The target is the curli assembly protein CsgC from Mesorhizobium.

Target sequence: MSIKPHFFAALAPVLLSTASEASMSDQVISGEILDNRITACGVSIDDGQMATLRPFIETSANISGIFRVSVTKRSVSGTSMMNQDNAFSAGSLGNVRLVVDRPSKLSIQMIVNDADGRALCRLAAEIDLKPAEVRT

Starting nanobody, numbered sequentially along the chain: QVKLQQSGGGLVQPGGSLRLSCAASESVFGIISMGWYRQAPGNQRELVATITGDGRTTYADSVKGRFTISRDNAKNTVYLQMNNLEPGDTAVYYCNLLRRLTSDIALLYWGQGTQVTVSS

Structure prediction before any mutation:
Amino acid sequence: MSIKPHFFAALAPVLLSTASEASMSDQVISGEILDNRITACGVSIDDGQMATLRPFIETSANISGIFRVSVTKRSVSGTSMMNQDNAFSAGSLGNVRLVVDRPSKLSIQMIVNDADGRALCRLAAEIDLKPAEVRT
Amino acid sequence: QVKLQQSGGGLVQPGGSLRLSCAASESVFGIISMGWYRQAPGNQRELVATITGDGRTTYADSVKGRFTISRDNAKNTVYLQMNNLEPGDTAVYYCNLLRRLTSDIALLYWGQGTQVTVSS
């Protein structure tokens, strides 16, 4: 039987790990903090076979607003681009993640604004996602 | 913005049953998979069950034969029927949804978590 490989359809459900919540060894790409209510911000990247990117801010304040994430992904299969605007509340960017395969090169841009349009965090980074380590 | 709202769960005796629900706040195009994971205190979040966009299912060995994942596409909802529950099933249960955004970029959404406690 011939199976057409499809990057996310064939592998993604099994390869999604618990690392997004429990892992403390994830790579963190720090953003520029633009408001003193924010103690940290950026994008966390796990070390799974599929890279899972988690946008975040850290604050004790009950902030709401909008954040935009833009990703340009370059790999041997070509270039892909995405933009996502997402609302957030309660000082948390929520539980949405971006998933990309490895290896690839990413250009990531993010801006987080509160409900009044004040900038809270900004990030622009280039990331070289290496092949995942081969493990059982 | 898609949000996953979980419901169900609670306290149940060993041998009992629960049905967890996870509803997407709106229709989602391009679903690759939906799934259930669980995390007990001090442990990593582990896979429990998945269902792909074309309906294929997988289960962790520890729940196979006792748990059933199913989907109602009209309601944008995934379910986990949990039968013959054991104390070892005690955990916070999380649903997720993976959807295609481009040919090789996807979005992964997590629900807020639902506590399940199996105790006599």
């Amino acid at each position: 039987m011939s199976i057409k490989p499809h990057f996310f359809a064939a592998l993604a459900p099994v390869l999604l790990s618990t690392a997004s919540e429990a892992s403390m060894s994830d790579q963190v790409i720090s953003g520029e903090i633009l408001d003193n209510r924010i103690t940290a911000c950026g994008v966390s990247i796990d070390d799974g076979q599929m890279a899972t990117l988690r946008p975040f801010i850290e604050t004790s304040a009950n902030i709401s607003g909008i954040f935009r994430v833009s990703v340009t992904k370059r790999s041997v299969s070509g270039t892909s681009m995405m933009n996502q605007d997402n609302a957030f509340s309660a000082g948390s960017l929520g539980n949405v993640r971006l998933v990309v395969d490895r290896p690839s090169k990413l250009s990531i841009q993010m801006i987080v604004n509160d409900a009044d349009g004040r900038a809270l965090c900004r990030l622009a980074a280039e990331i070289d996602l290496k092949p995942a380590e081969v493990r059982t | 913005q898609v949000k996953l709202q979980q419901s169900g769960g609670g306290l149940v005796q060993p041998g009992g049953s629960l049905r967890l629900s996870c509803a997407a706040s709106e229709s989602v195009f391009g679903i690759i998979s939906m799934g259930w994971y669980r995390q007990a205190p001090g442990n990593q979040r582990e896979l429990v069950a998945t269902i792909t966009g074309d309906g294929r299912t997988t289960y962790a060995d520890s729940v196979k034969g006792r748990f059933t994942i199913s989907r109602d596409n009209a309601k944008n909802t995934v379910y986990l029927q949990m039968n013959n529950l054991e104390p070892g099933d005690t955990a916070v249960y999380y649903c997720n949804l993976l959807r295609r955004l481009t040919s090789d970029i996807a979005l992964l959404y997590w629900g807020q978590g639902t506590q399940v406690t199996v105790s006599s």

All structures and binding outcomes here are computed predictions, and none has been tested experimentally.

## Step 1: S103R+L107F

What happens when S103R+L107F enlarges two side chains in the binder's CDR3 loop?

Result: The pair is predicted to strongly destabilize the complex. Binder Ser103 only grazes the target, while Leu107 rests against target Gln84 and Leu98. A rigid ring may fit poorly there, but the variant has no reliable pose to confirm it.

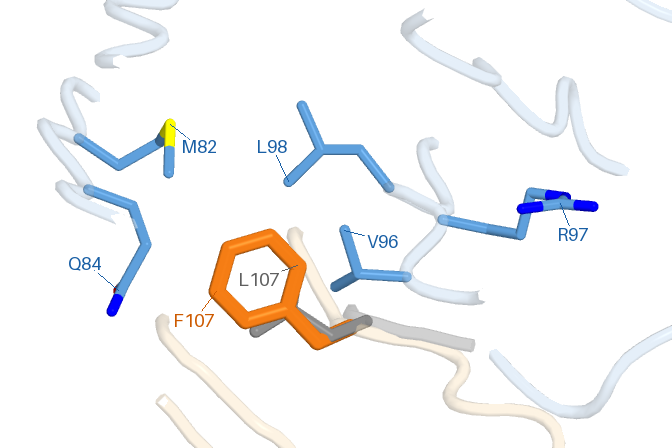
L107F beside target Gln84, Val96 and Leu98, with the old side chain gray, the new one orange and target residues blue. These views use one predicted model apiece and draw its polar contacts as dashes; the description keeps to bonds found in a majority of the models.

## Step 2: S33D+T102L

Does S33D+T102L, adding charge to CDR1 and a hydrophobic side chain to CDR3, help?

Result: Strong destabilization is predicted, with no dependable binding geometry. Binder Ser33 lies against target Pro13, which offers a carboxylate no charge partner. Binder Thr102 only skims target Ser80 to Met82, so its share is unclear.

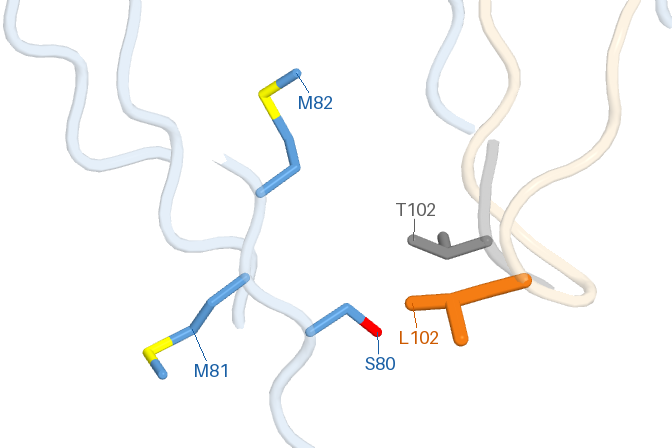
T102L near target Ser80, Met81 and Met82.

## Step 3: R99Q+Y109L

What if R99Q+Y109L removes a charge and an aromatic ring from CDR3?

Result: This is predicted to stabilize the complex, and it becomes the current lead. Neither Arg99 nor Gln99 holds a steady target contact, and Leu109 meets target Val96 as the tyrosine did. Elsewhere the binder gains contacts with target Ile3, Leu11 and Leu15 and loses some with Phe8, Leu98 and Val99. Leucine suits a nonpolar neighbor like valine, but the local contacts do not explain the gain.

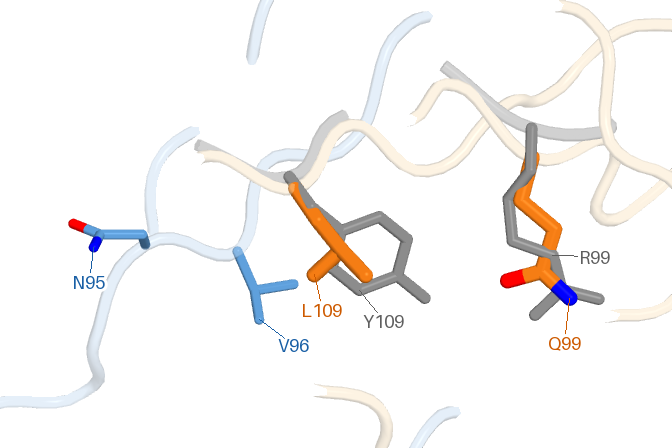
R99Q+Y109L with target Asn95 and Val96.

## Step 4: D104P+I105A

How does the middle of CDR3 respond to D104P+I105A?

Result: The substitutions are predicted to destabilize the complex severely. Binder Asp104 had formed salt bridges with target Lys4 and Lys73, and Ile105 had nestled against target Met82 and Val100. Proline has no charge and alanine little bulk, which may be why the loop relocates to target Val28 through Ser30.

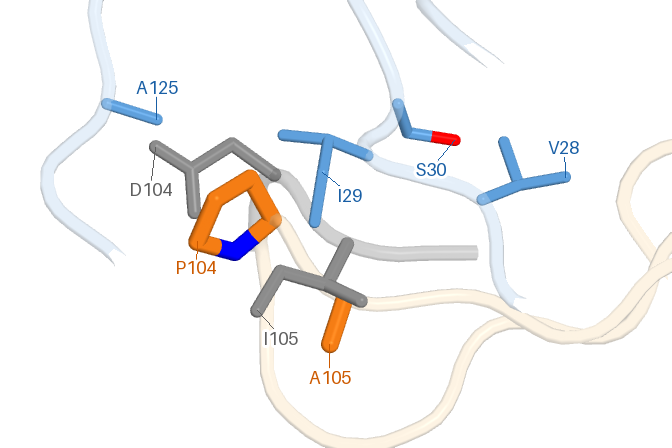
An overlay of D104P+I105A with target Val28, Ile29 and Ser30.

## Step 5: S33M+L108H

Is there room for S33M+L108H, in CDR1 and CDR3?

Result: A large loss of stability is predicted, and no clear pose emerges. In the current lead, Ser33 brushes target Leu15, and Leu108 shares a backbone hydrogen bond with target Arg97. A polar ring might disturb that pairing, though methionine could also contribute.

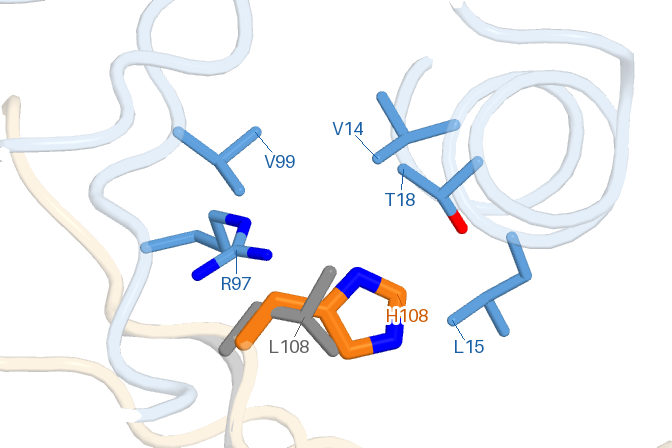
L108H overlaid near target Leu15, Arg97 and Val99.

## Step 6: I105M+L108E

What do a flexible methionine and an acid, I105M+L108E, do in CDR3?

Result: They are predicted to destabilize the complex. Binder Met105 keeps isoleucine's partners and adds target Val71 and Met81, while Glu108 retains the backbone bond to target Arg97. However, the binder shifts and loses contacts with target Ile3, Leu11 and Leu15, which may outweigh the local gains.

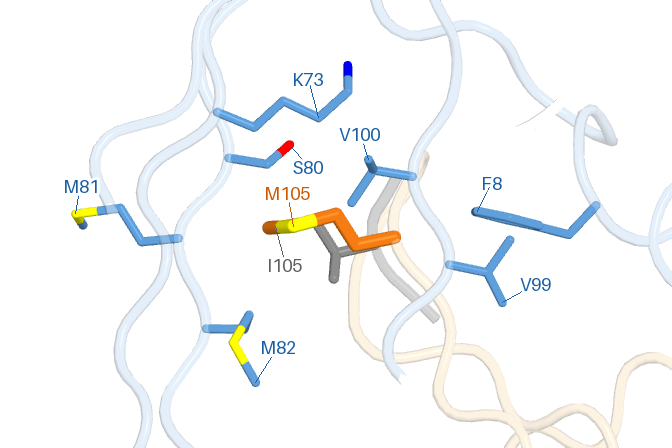
I105M among target Lys73, Met81, Met82 and Val100.

## Step 7: T50I+D104W

How does T50I+D104W, making CDR2 and CDR3 more hydrophobic, fare?

Result: The pair is predicted to stabilize the complex and is carried into the current lead. Binder Ile50 reaches target Leu16, where threonine had no lasting contact. Binder Trp104 gives up the salt bridges but lies against target Val71, Lys73 and Met81 and still hydrogen-bonds to Ser80. As the pose shifts, binder Ile105 also gains target Val71 and Leu98. Added nonpolar burial plausibly offsets the lost charge pairing, though neither substitution is tested alone.

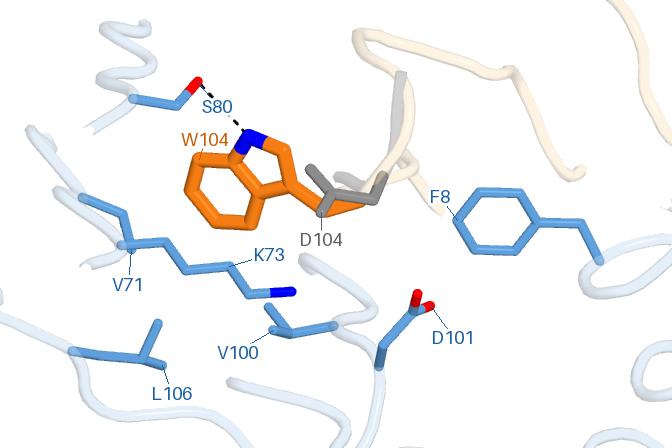
D104W beside target Val71, Lys73 and Ser80.

## Step 8: A106N+L109N

Can CDR3 take two polar amides, A106N+L109N?

Result: The prediction is a strongly destabilized complex with no trustworthy pose. Binder Ala106 had touched target Phe8 while pairing with the backbone of Val99, and binder Leu109 had covered target Val96. These nonpolar neighbors probably repay little of the cost of stripping water from asparagine.

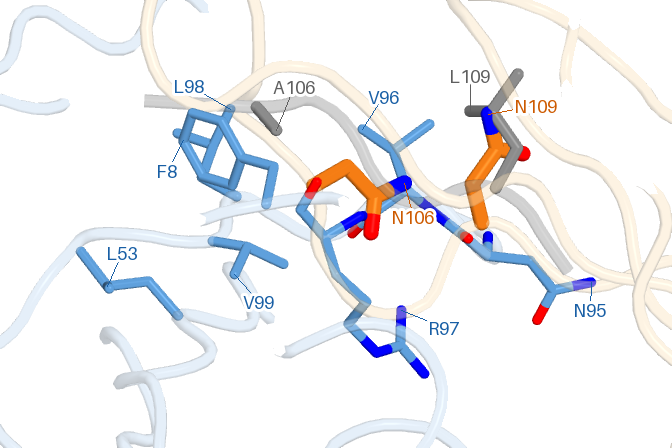
A106N+L109N overlaid near target Phe8, Val96 and Val99.

## Step 9: L98W+W104L

What if L98W+W104L swaps a leucine and a tryptophan within CDR3?

Result: The swap is predicted to greatly destabilize the complex. Binder Leu98 sits against target Leu15, where tryptophan may be too large, and Leu104 lacks the broad ring that lay by target Lys73. Without a credible pose, both explanations are tentative.

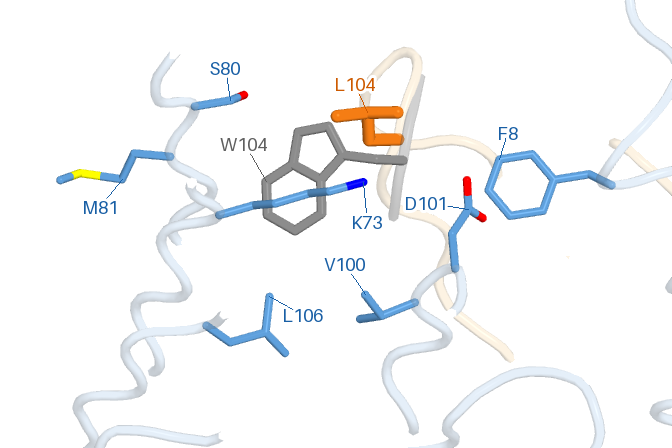
W104L overlaid near target Lys73, Ser80 and Met81.

## Step 10: L108V+L109K

How does the end of CDR3 handle L108V+L109K?

Result: Destabilization is predicted, along with a different binding mode. Binder Leu108 had engaged target Arg97 and Val99, whereas Val108 meets target Asp116. Binder Lys109 finds no steady partner, consistent with a charge being a poor match for target Val96.

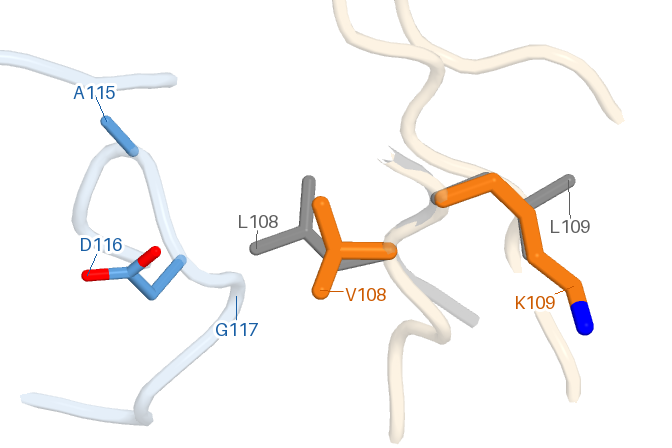
An overlay of L108V+L109K with target Ala115, Asp116 and Gly117.

## Step 11: L98F+W104Y

Do the single aromatic rings of L98F+W104Y suit CDR3?

Result: Together they are predicted to destabilize the complex sharply, leaving no reliable pose. Tyrosine keeps an aromatic face for target Lys73, though a smaller one. This is also another ring at binder position 98, suggesting crowding near target Leu15, but both tests alter position 104 too.

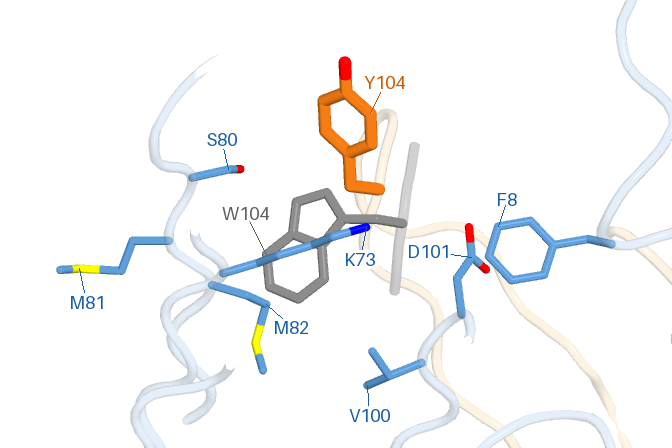
W104Y overlaid near target Lys73, Ser80 and Met81.

## Step 12: S103N+L107V

What comes of the modest CDR3 changes S103N+L107V?

Result: They are predicted to strongly destabilize the complex. In the current lead, Ser103 scarcely reaches target Phe8, while Leu107 leans on target Val96. A shorter side chain may miss that contact, although the variant cannot be placed with confidence.

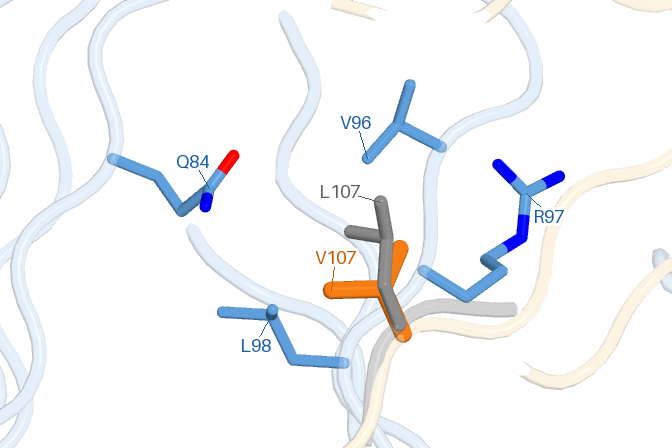
L107V overlaid near target Gln84, Val96 and Leu98.

## Step 13: I32L+L108I

Does branching matter when I32L+L108I exchanges isomers in CDR1 and CDR3?

Result: The exchange is predicted to destabilize the complex severely. The binder adopts another pose, with Leu32 losing isoleucine's contact with target Phe8 and the backbone bond at binder position 108 moving from target Arg97 to Asn95. Hydrophobicity hardly changes, so shape seems to matter at one or both sites.

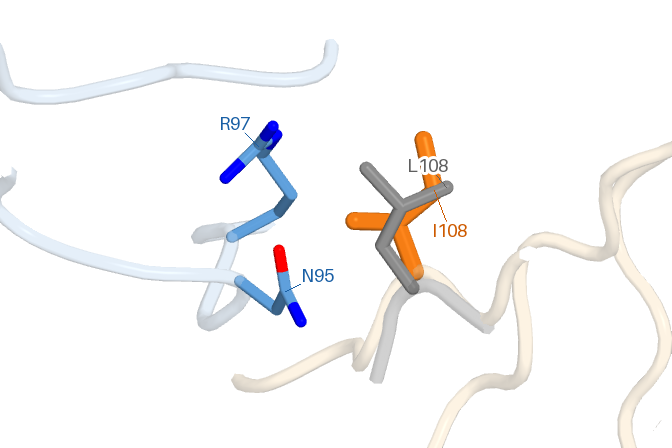
An overlay of L108I with target Asn95 and Arg97.

## Step 14: I50R+L108G

What if I50R+L108G adds a charge to CDR2 and removes a CDR3 side chain?

Result: A much less stable complex is predicted, in a different arrangement. Binder position 50 trades target Leu16 for Ala87, and Gly108 bonds to target Asp116 instead of Arg97. Arginine probably suits the leucine patch poorly, and glycine may loosen the paired backbone.

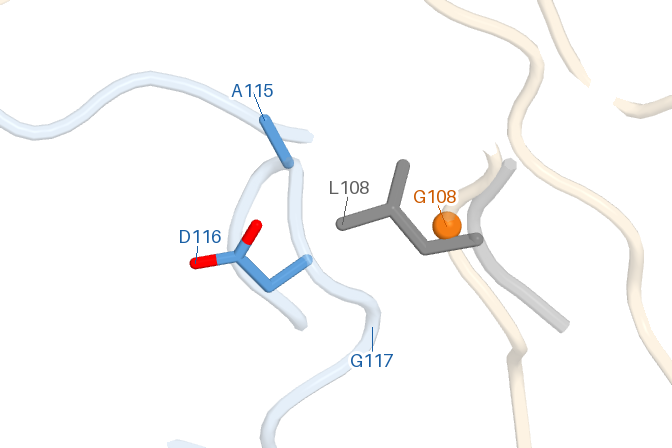
An overlay of L108G with target Ala115, Asp116 and Gly117.

## Step 15: S103Y+L109P

Where does S103Y+L109P, placing tyrosine and proline in CDR3, lead?

Result: It is predicted to greatly destabilize the complex, and no convincing pose remains. Binder Leu109 had contacted target Val96 beside the backbone pairing, which proline could distort. The effect of tyrosine at the lightly engaged position 103 cannot be separated out.

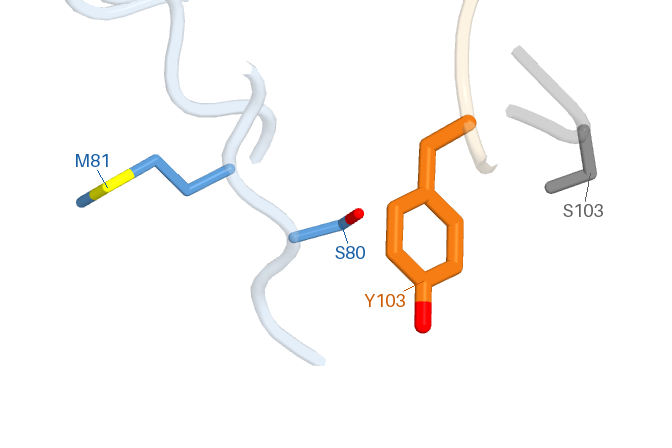
S103Y overlaid near target Ser80 and Met81.

## Step 16: I105V+A106I

Can I105V+A106I move bulk one place along CDR3?

Result: Severe destabilization is predicted, with no dependable geometry. Binder Ile105 had filled a patch formed by target Val71, Met82, Leu98 and Val100. Valine may underfill it, while binder Ile106 may crowd target Phe8.

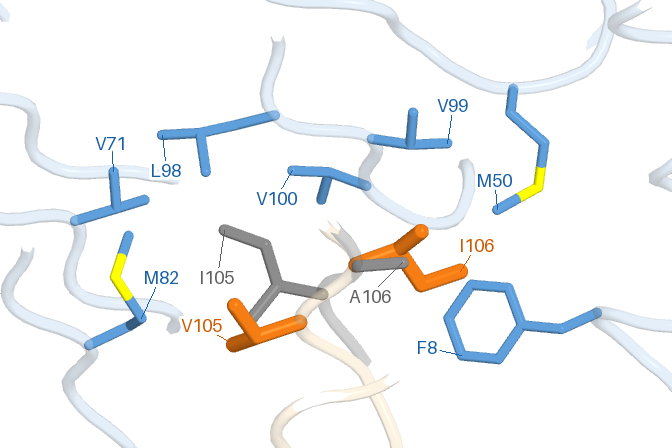
I105V+A106I overlaid near target Phe8, Val71, Met82 and Val100.

## Step 17: I32S+L107W

What follows when I32S+L107W shrinks a CDR1 residue and enlarges one in CDR3?

Result: The combination is predicted to strongly destabilize the complex. Serine likely gives up binder Ile32's hydrophobic contact with target Phe8, and tryptophan may not fit beside target Val96. No reliable pose is available to check either idea.

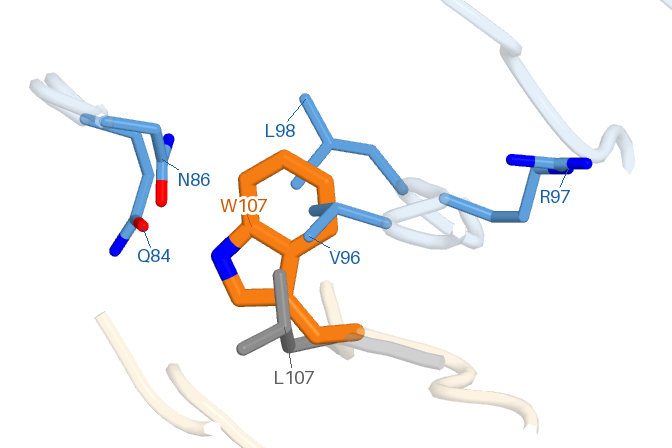
L107W overlaid near target Gln84, Asn86 and Val96.

## Step 18: S103F+W104D

How does S103F+W104D, placing a ring one position earlier in CDR3 and restoring aspartate, compare?

Result: It is predicted to stabilize the complex and becomes the current lead. Where serine made only a glancing contact, binder Phe103 spreads over target Met1 and Ser77 through Ser80. Binder Asp104 regains its salt bridge to target Lys73 and hydrogen-bonds to Ser80, despite the like charge of target Asp101 nearby. Binder Ile50 slides from target Leu16 to Leu15, and binder Ile105 loses target Val71 and Leu98. The pair appears to provide aromatic packing and charge pairing at once.

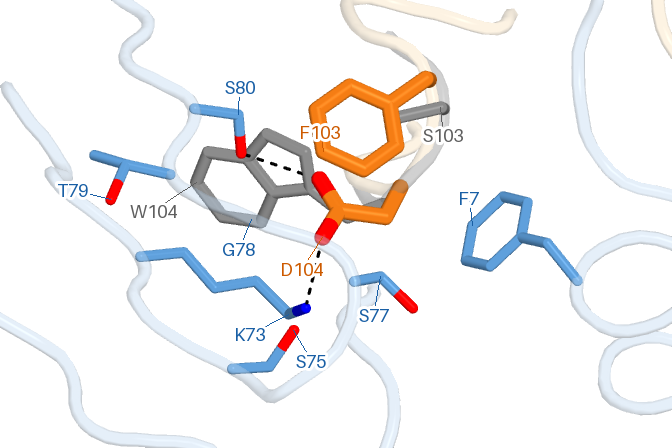
S103F+W104D with target Phe7, Lys73 and Ser77 through Ser80.

## What this target wants

The best design comes from step 18 and carries T50I+R99Q+S103F+Y109L. Its confidently modelled complex is predicted to be far more stable than the starting one.

Final sequence: QVKLQQSGGGLVQPGGSLRLSCAASESVFGIISMGWYRQAPGNQRELVAIITGDGRTTYADSVKGRFTISRDNAKNTVYLQMNNLEPGDTAVYYCNLLQRLTFDIALLLWGQGTQVTVSS

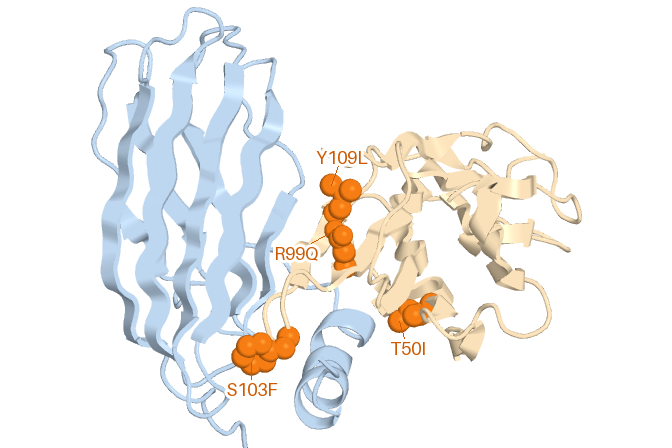
The whole final complex, with the target pale blue, the binder pale orange and side chains that differ from the start as orange spheres.

The predictions favor a CDR3 that runs alongside a target strand, with binder Ala106, Leu108 and the adjoining framework Trp110 making backbone bonds to target Val99, Arg97 and Asn95. They favor isoleucine at binder position 105, a small side chain at 106 and leucines from 107 to 109. Just before that stretch, the preferred combination is Phe103 against the target's Ser77 to Ser80 segment and Asp104 facing target Lys73. Aliphatic side chains at binder positions 32, 50 and 98 cover the target's helical Phe8, Leu11 and Leu15.

Because substitutions come in pairs, individual blame is uncertain. Still, the predictions disfavor every tested variant that replaces binder Ile32, Ile105, Leu107 or Leu108, even conservatively. They also argue against bulk at 106, aromatic rings at 98, and polar residues or proline at 109.